Designing a small binder for a strand edge and a helix

An exposed beta strand poses a particular chemical problem. Its backbone can hydrogen bond to a partner strand, but water satisfies those groups too, so a binder needs side chains that make the pairing worthwhile. The target here is a polyketide cyclase/dehydrase from Lysobacter lycopersici, and the site combines such a strand with a neighboring helix that carries both polar and very small residues. All structures and outcomes here are computer predictions, unconfirmed by experiment.

The target sequence is: MAGEGGRRDAHCRRCRHAPADATLSAGPAQAGVSARGDARMWLHESRIEVDAPAAAVWARFADVAGWKRWNAGVAECSLHGAFADGGEFDMRLPDGSEFRSRLFDVVEGRSFADETQVGEHRVRVWHRIDPLDVARCRVAYQAEVEGPDAAGVGNAVTDDFGDVLAALKRDVEFAA

The starting design, a 65-residue minibinder, is: MRKVYEKDGYAVIELTMPNGVVDFFQVAKEVAEEFLELLKSKGKDFTPSEISKELREFEEEFYKR

This is the structural model for those sequences.
Amino acid sequence: MAGEGGRRDAHCRRCRHAPADATLSAGPAQAGVSARGDARMWLHESRIEVDAPAAAVWARFADVAGWKRWNAGVAECSLHGAFADGGEFDMRLPDGSEFRSRLFDVVEGRSFADETQVGEHRVRVWHRIDPLDVARCRVAYQAEVEGPDAAGVGNAVTDDFGDVLAALKRDVEFAA
Amino acid sequence: MRKVYEKDGYAVIELTMPNGVVDFFQVAKEVAEEFLELLKSKGKDFTPSEISKELREFEEEFYKR
């Protein structure tokens, strides 16, 4: 979402295409992560605990035009249509790079994913919210990059996930 | 700080940062053991970005041998 794969696609190479993961068990464990430097799949996950209700985080995710307010990696972002499977958004990075991404795996109040094709690379980012209790939640960003230089693109895509998650935490917690 | 465990044939490096961010890096088992020794020998706290760069460089050299 804000700060997701679309934001880091400026460093990406081209991607071909790939089917969606069929398994729900946090796909990253089974993917051929850069084990030998020639893997076609890169996986990474970052997460943080947020002292605010899951609904507050979801409100930030669903407000695509507002991502720039808390995510330094987003200069502008525009949603076309509904925040639902098949919806698309355009994102411009601070360096001027522009990308179009497609929403999928949208589960209201809990998660969404986006997919961006950058040349021969397919970049997917899942954004998950797990309630810990009524006042706290855990937020995770999980990236999957497929392509000839999956590790290089994956590193570029995920480099700021920690900073983005910390900024989301600060923004949501101050509004509370 | 750092935990290492095995999952589905891969080693997972779990890194918890002072600001509460937790990063997960999946590494081939044959690379993980040597990579962790490299990090240990440097004796500093690494950021996720530093880990990513070190791992990429280490993997490139590891598979050239």
């Amino acid at each position: 979402m804000a700060g997701e794969g679309g934001r880091r696609d400026a460093h990406c190479r081209r991607c071909r295409h790939a089917p969606a993961d069929a398994t729900l068990s946090a796909g990253p464990a089974q993917a051929g992560v850069s084990a030998r430097g020639d893997a076609r799949m890169w996986l990474h996950e970052s997460r943080i605990e947020v002292d605010a209700p899951a609904a507050a985080v979801w409100a930030r995710f669903a407000d695509v035009a507002g991502w720039k307010r808390w995510n330094a990696g987003v200069a502008e972002c525009s949603l076309h249509g509904a925040f639902a499977d098949g919806g698309e958004f355009d994102m411009r990075l601070p360096d001027g790079s522009e990308f179009r991404s497609r929403l999928f795996d949208v589960v209201e109040g809990r998660s969404f994913a986006d997919e961006t094709q950058v040349g021969e690379h397919r970049v997917r980012v899942w954004h998950r919210i797990d309630p810990l209790d009524v006042a706290r939640c855990r937020v995770a960003y999980q990236a999957e990059v497929e392509g000839p230089d999956a590790a290089g693109v994956g590193n570029a895509v995920t480099d700021d996930f920690g900073d983005v998650l910390a900024a989301l935490k600060r923004d949501v917690e101050f509004a509370a | 700080m750092r935990k290492v465990y095995e999952k589905d044939g891969y080693a997972v490096i779990e890194l918890t940062m002072p600001n509460g961010v937790v990063d997960f890096f999946q590494v081939a088992k044959e690379v993980a053991e040597e990579f962790l020794e490299l990090l240990k020998s440097k004796g500093k706290d690494f950021t996720p970005s530093e880990i990513s760069k070190e791992l990429r460089e280490f993997e490139e050299e590891f598979y050239k041998r």

The binder's third strand runs along the target's strand, with binder Val22 and Phe24 making backbone hydrogen bonds to target Arg47, Glu45 and His44. On the binder's second helix, Ser49, Ser52 and Arg56 reach target Asp159, Asn155 and Asp149, respectively. Every replacement is made in the binder, and each variant is compared with the current lead, initially this design.

Asn19Met leaves predicted binding about the same. The original asparagine sits in a loop and only grazes target Ile48 and Ala166. Methionine rests its nonpolar chain against Ala166 and the pose shifts, but this peripheral contact seems to add little. The replacement is not kept.

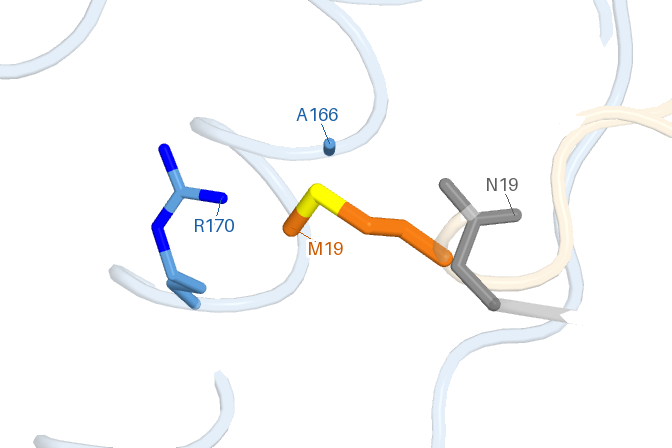
Asn19Met near target Ala166 and Arg170, with the old side chain in gray, the new one in orange and target residues in blue. Dashes in these pictures mark polar contacts in a single prediction; only those that persist from model to model count as bonds in the text.

Asn19Gly also scores level with the current lead and is set aside. Glycine just brushes target Ile48, and in the shifted pose binder Arg56 loses its salt bridge to target Asp149. Since both a longer side chain and none at all are tolerated, position 19 probably contributes little.

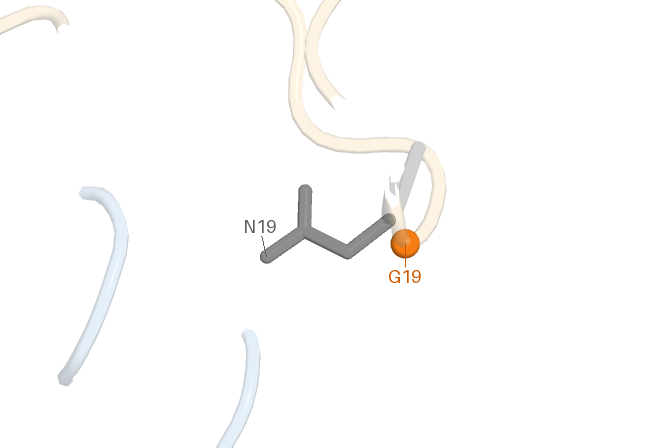
Asn19Gly, with the old binder laid onto the new pose and no target residue close enough to draw.

With Thr16Glu/Asp23Pro, predicted binding is far weaker, and the model cannot place the binder reliably. Thr16, on the second strand, has no stable contact with the target, whereas Asp23 hydrogen bonds to target His44 and Ser46. Proline cannot make those bonds and suits strands poorly, so it is the likelier culprit, though this pair alone cannot show that.

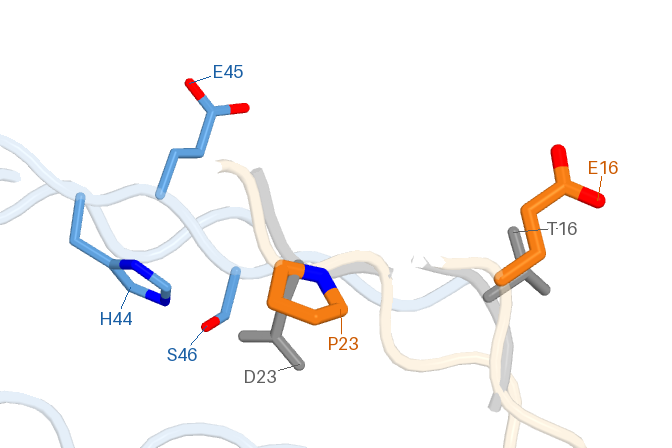
Asp23Pro/Thr16Glu laid onto the earlier design's pose, beside target His44, Glu45 and Ser46.

Val21Ile/Ser49Met underperforms in silico and yields no dependable pose. In the current lead, Val21 fits against target Ile48 and Gly162, between strand and helix, and Ser49 hydrogen bonds to target Asp159. Isoleucine may crowd that space, while methionine gives up the hydroxyl that suits a carboxylate. Either could be responsible.

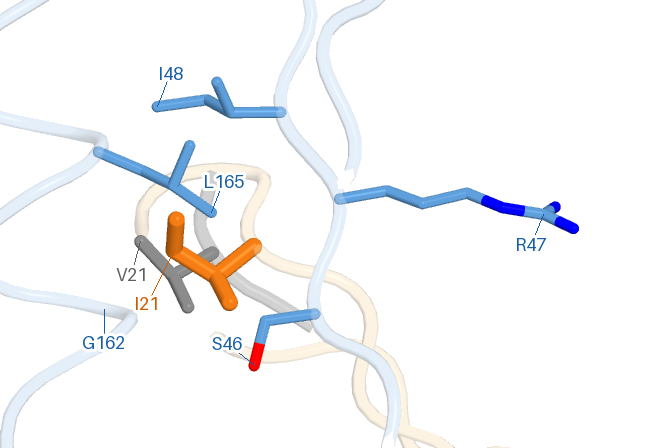
Val21Ile among target Ser46, Arg47, Ile48, Gly162 and Leu165.

Computed binding goes down sharply with Asp8Glu/Phe25Ser, leaving the binder's position uncertain. Asp8 is a loop residue in faint contact with target Ala29 and Gln30, while Phe25 lies against target His44. Trading an aromatic ring for a small hydroxyl plausibly uncovers the histidine, although the two replacements are not tested separately.

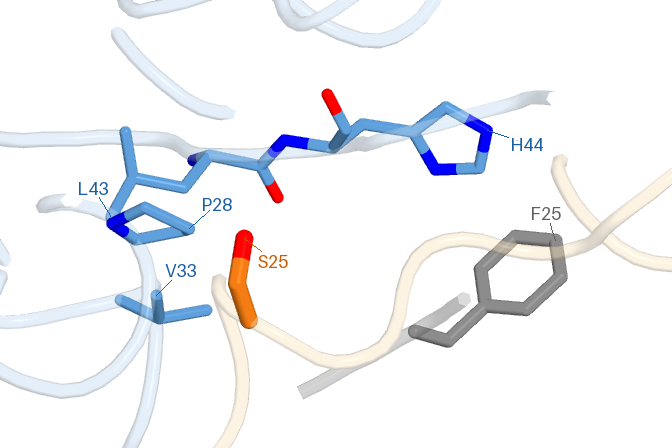
Phe25Ser laid onto the earlier design's pose, near target Pro28, Val33, Leu43 and His44.

Asp23Pro on its own scores below the current lead, again without a trustworthy pose. Proline is therefore enough to cause a loss, presumably by removing the bonds to target His44 and Ser46 and straining the pairing strand. The drop is smaller than it is alongside Thr16Glu, so that replacement may do some harm too.

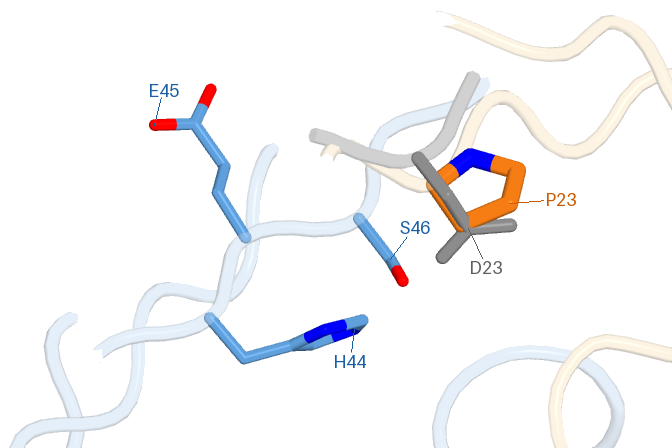
Asp23Pro beside target His44, Glu45 and Ser46.

For Asn19Gln/Val22Leu, the modelled interface deteriorates badly and no clear binding arrangement emerges. Position 19 has tolerated other residues, which points tentatively to Val22, the backbone partner of target Arg47. Leucine has the same backbone groups, but it lacks the branching near the backbone that makes valine a good strand former.

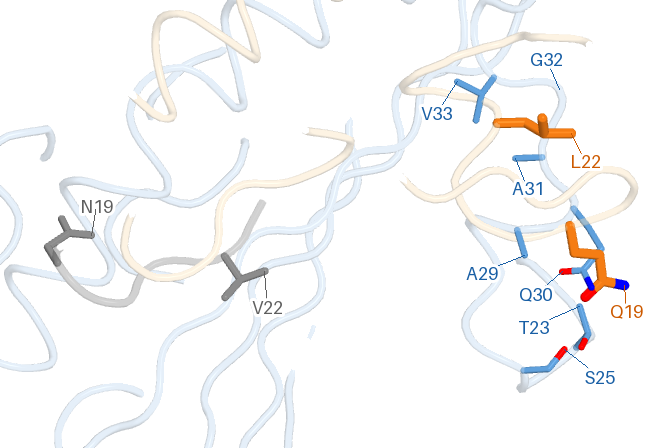
Val22Leu/Asn19Gln laid onto the earlier design's pose, near target Thr23, Ser25 and Ala29 through Val33.

Gly20Leu/Glu59Arg scores far below the current lead, with no reliable placement. Gly20 begins the third strand in light contact with target Arg47 and Ile48, and Glu59, on the second helix, has no persistent partner on the target. These contacts do not explain the loss. The binder may need glycine's flexibility coming out of the loop, or the charge reversal may be costly.

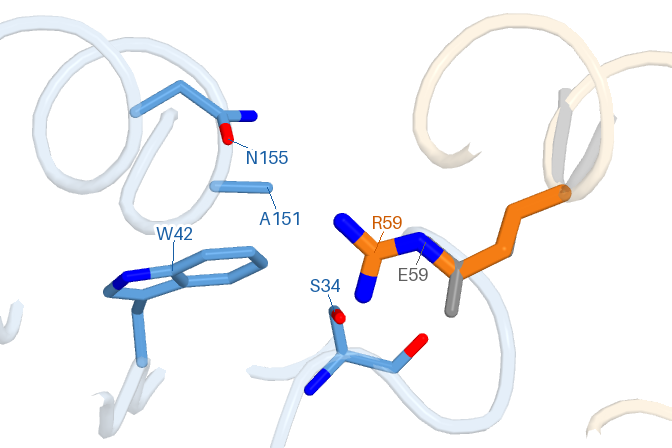
Glu59Arg laid onto the earlier design's pose, near target Ser34, Trp42, Ala151 and Asn155.

Phe24Leu/Arg56Lys leaves computed binding essentially unchanged. Leucine keeps the backbone bond and packing with target Glu45, but loses phenylalanine's contacts with His44 and Arg47. Lysine does not maintain the salt bridge to target Asp149. As the pose shifts, however, binder Glu14 forms a salt bridge with target Arg47 and binder Val22 settles against the same residue, which may offset the losses. The pair is not carried forward.

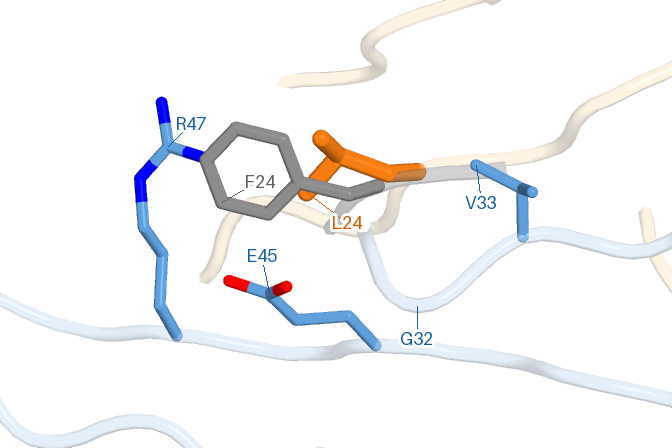
Phe24Leu near target Gly32, Val33, Glu45 and Arg47.

Predicted binding is much weaker for Val22Glu/Phe25Asn, and the pose is unresolved. The original residues pair with target Arg47 and cover target His44. Glutamate might seem a natural neighbor for arginine, but both new side chains are polar and less inclined to form strands, which could undermine the backbone pairing.

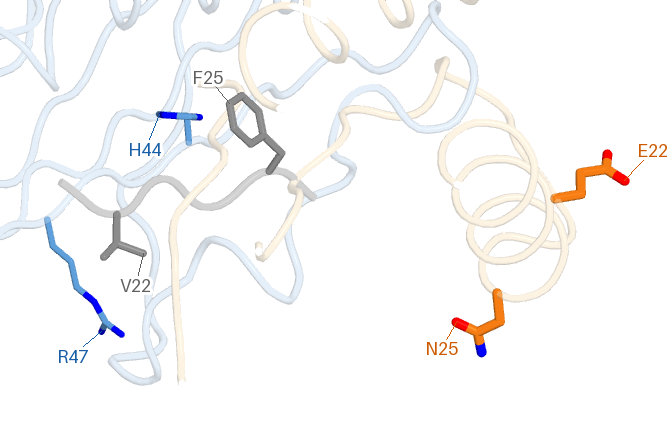
Phe25Asn/Val22Glu laid onto the earlier design's pose, beside target His44 and Arg47.

Val22Ser/Phe24Lys underperforms heavily in silico, and the model finds no convincing way to dock it. Both residues that bond to the target's strand through their backbones are changed at once. Serine may support the strand less well than valine, and lysine puts a positive charge where phenylalanine lay against target Arg47. Their shares of the loss are unknown.

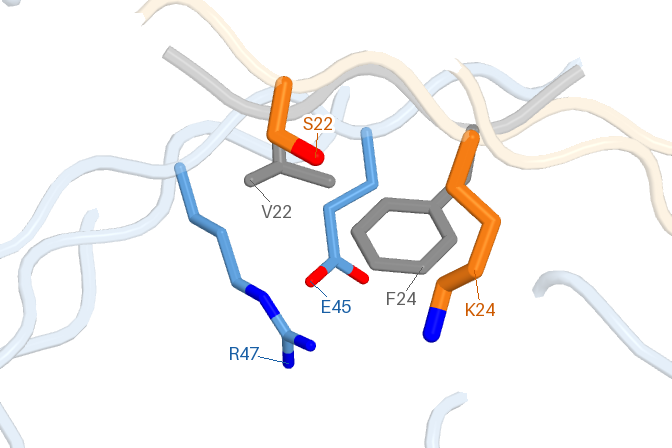
Phe24Lys/Val22Ser laid onto the earlier design's pose, beside target Glu45 and Arg47.

Gly20Asn/Glu30Leu sends computed binding steeply down, with no settled pose. Glu30, on the first helix, forms a salt bridge with target Arg36 that leucine cannot make. This is also another poor result involving Gly20, consistent with a need for glycine there, but each comes with a second replacement that could be to blame.

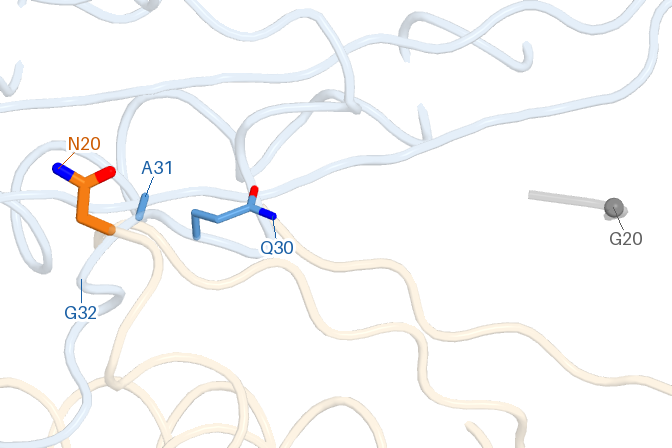
Gly20Asn laid onto the earlier design's pose, near target Gln30, Ala31 and Gly32.

With Asp23Glu, predicted binding is far stronger. Glutamate keeps the hydrogen bonds to target His44 and Ser46, though not the close packing on the histidine, and the pose shifts. Binder Arg56 leaves target Asp149 to lie against and hydrogen bond with target Asn155, while binder Ser49 and Ser52 lose their bonds to the target's helix. The extra methylene may let the carboxylate hold its partners while the binder settles into a better position. This variant becomes the current lead.

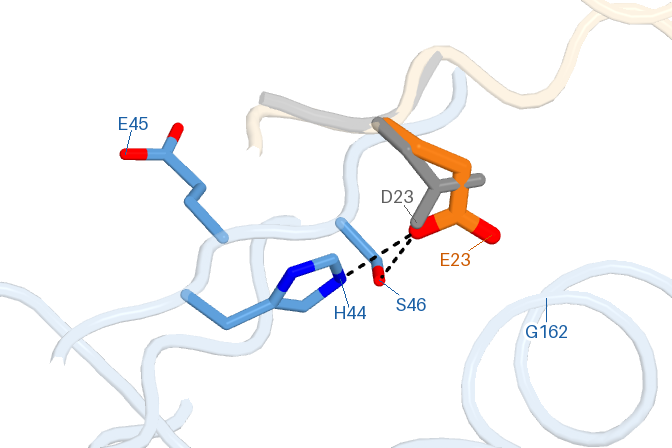
Asp23Glu with target His44, Glu45, Ser46 and Gly162.

Gln26Glu scores far below this new lead. Gln26, on the third strand, rests against target Leu43, whereas glutamate makes no lasting contact. The pose moves, and binder Arg56 loses its hydrogen bonds to target Asn155 and the backbone of Thr158. The side chains are nearly the same shape, so the likely cause is charge, since a carboxylate is costly to pull out of water beside a leucine. Gln26 stays.

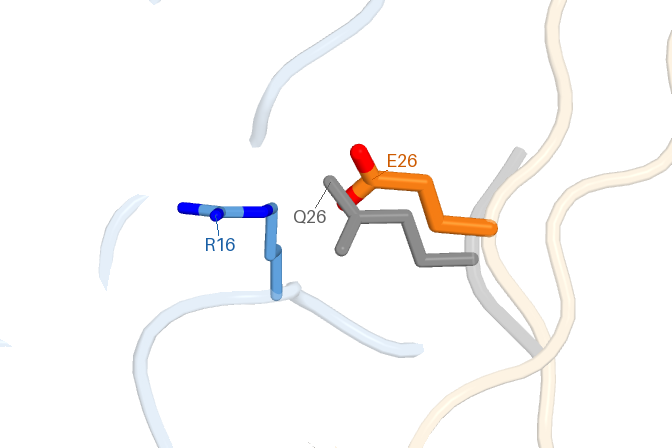
Gln26Glu near target Arg16, with the old binder laid onto the new pose.

The modelled interface improves with Tyr10Asp/Glu60Thr. Position 10, on the second strand, has no regular contact with the target before or after. On the second helix, Thr60 keeps glutamate's packing against target Gly152 and adds a hydrogen bond to target Asn155. In the adjusted pose, binder Arg56 gains packing on target Asp159 and gives up a backbone bond to Asn155. Threonine's short polar side chain is a plausible source of the gain, but it is not tested alone, and both replacements are carried forward.

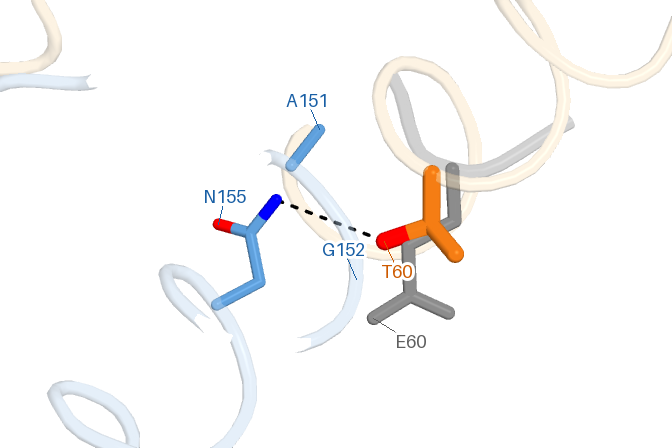
Glu60Thr near target Ala151, Gly152 and Asn155, with the old binder laid onto the new pose.

The best design overall is thus Tyr10Asp/Asp23Glu/Glu60Thr, which far outperforms the starting design in silico and has a confidently predicted interface.

Its sequence is: MRKVYEKDGDAVIELTMPNGVVEFFQVAKEVAEEFLELLKSKGKDFTPSEISKELREFETEFYKR

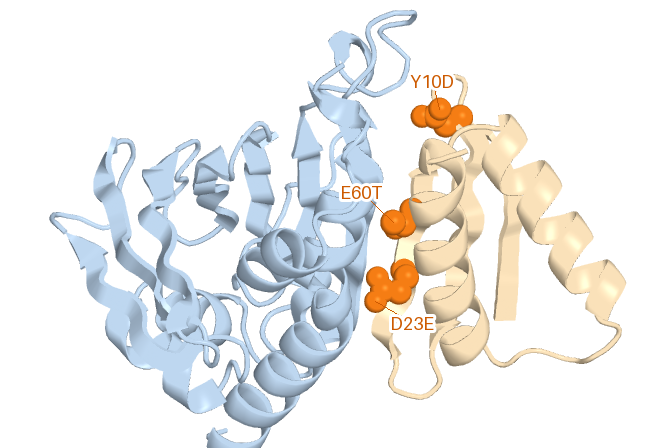
The final complex, with the target in pale blue, the binder in pale orange and side chains that differ from the start as orange spheres.

Against this target, the predictions favor a well-formed binder strand from position 21 to 26. Val21 fits against target Ile48 and Gly162, Val22 and Phe24 pair with the target's backbone, and Phe25 covers target His44. Position 24 also accepts leucine, at least alongside Arg56Lys. The clearest preferences are glutamate at 23, bonding to target His44 and Ser46, and neutral glutamine at 26, beside target Leu43.

On the binder's second helix, the predictions favor polar side chains gathered around target Asn155. In the final model, Arg56 bonds to Asn155 and Thr158 and forms a salt bridge with Asp159, Glu59 bonds to Trp42 and Asn155, and Thr60 bonds to Asn155 while touching Gly152. Binder Tyr63 adds packing on target Ala151.

The predictions argue against proline at 23 and a negative charge at 26. Less firmly, because the evidence comes from paired replacements, they discourage replacing Gly20 or Val22 and putting small polar residues at 25.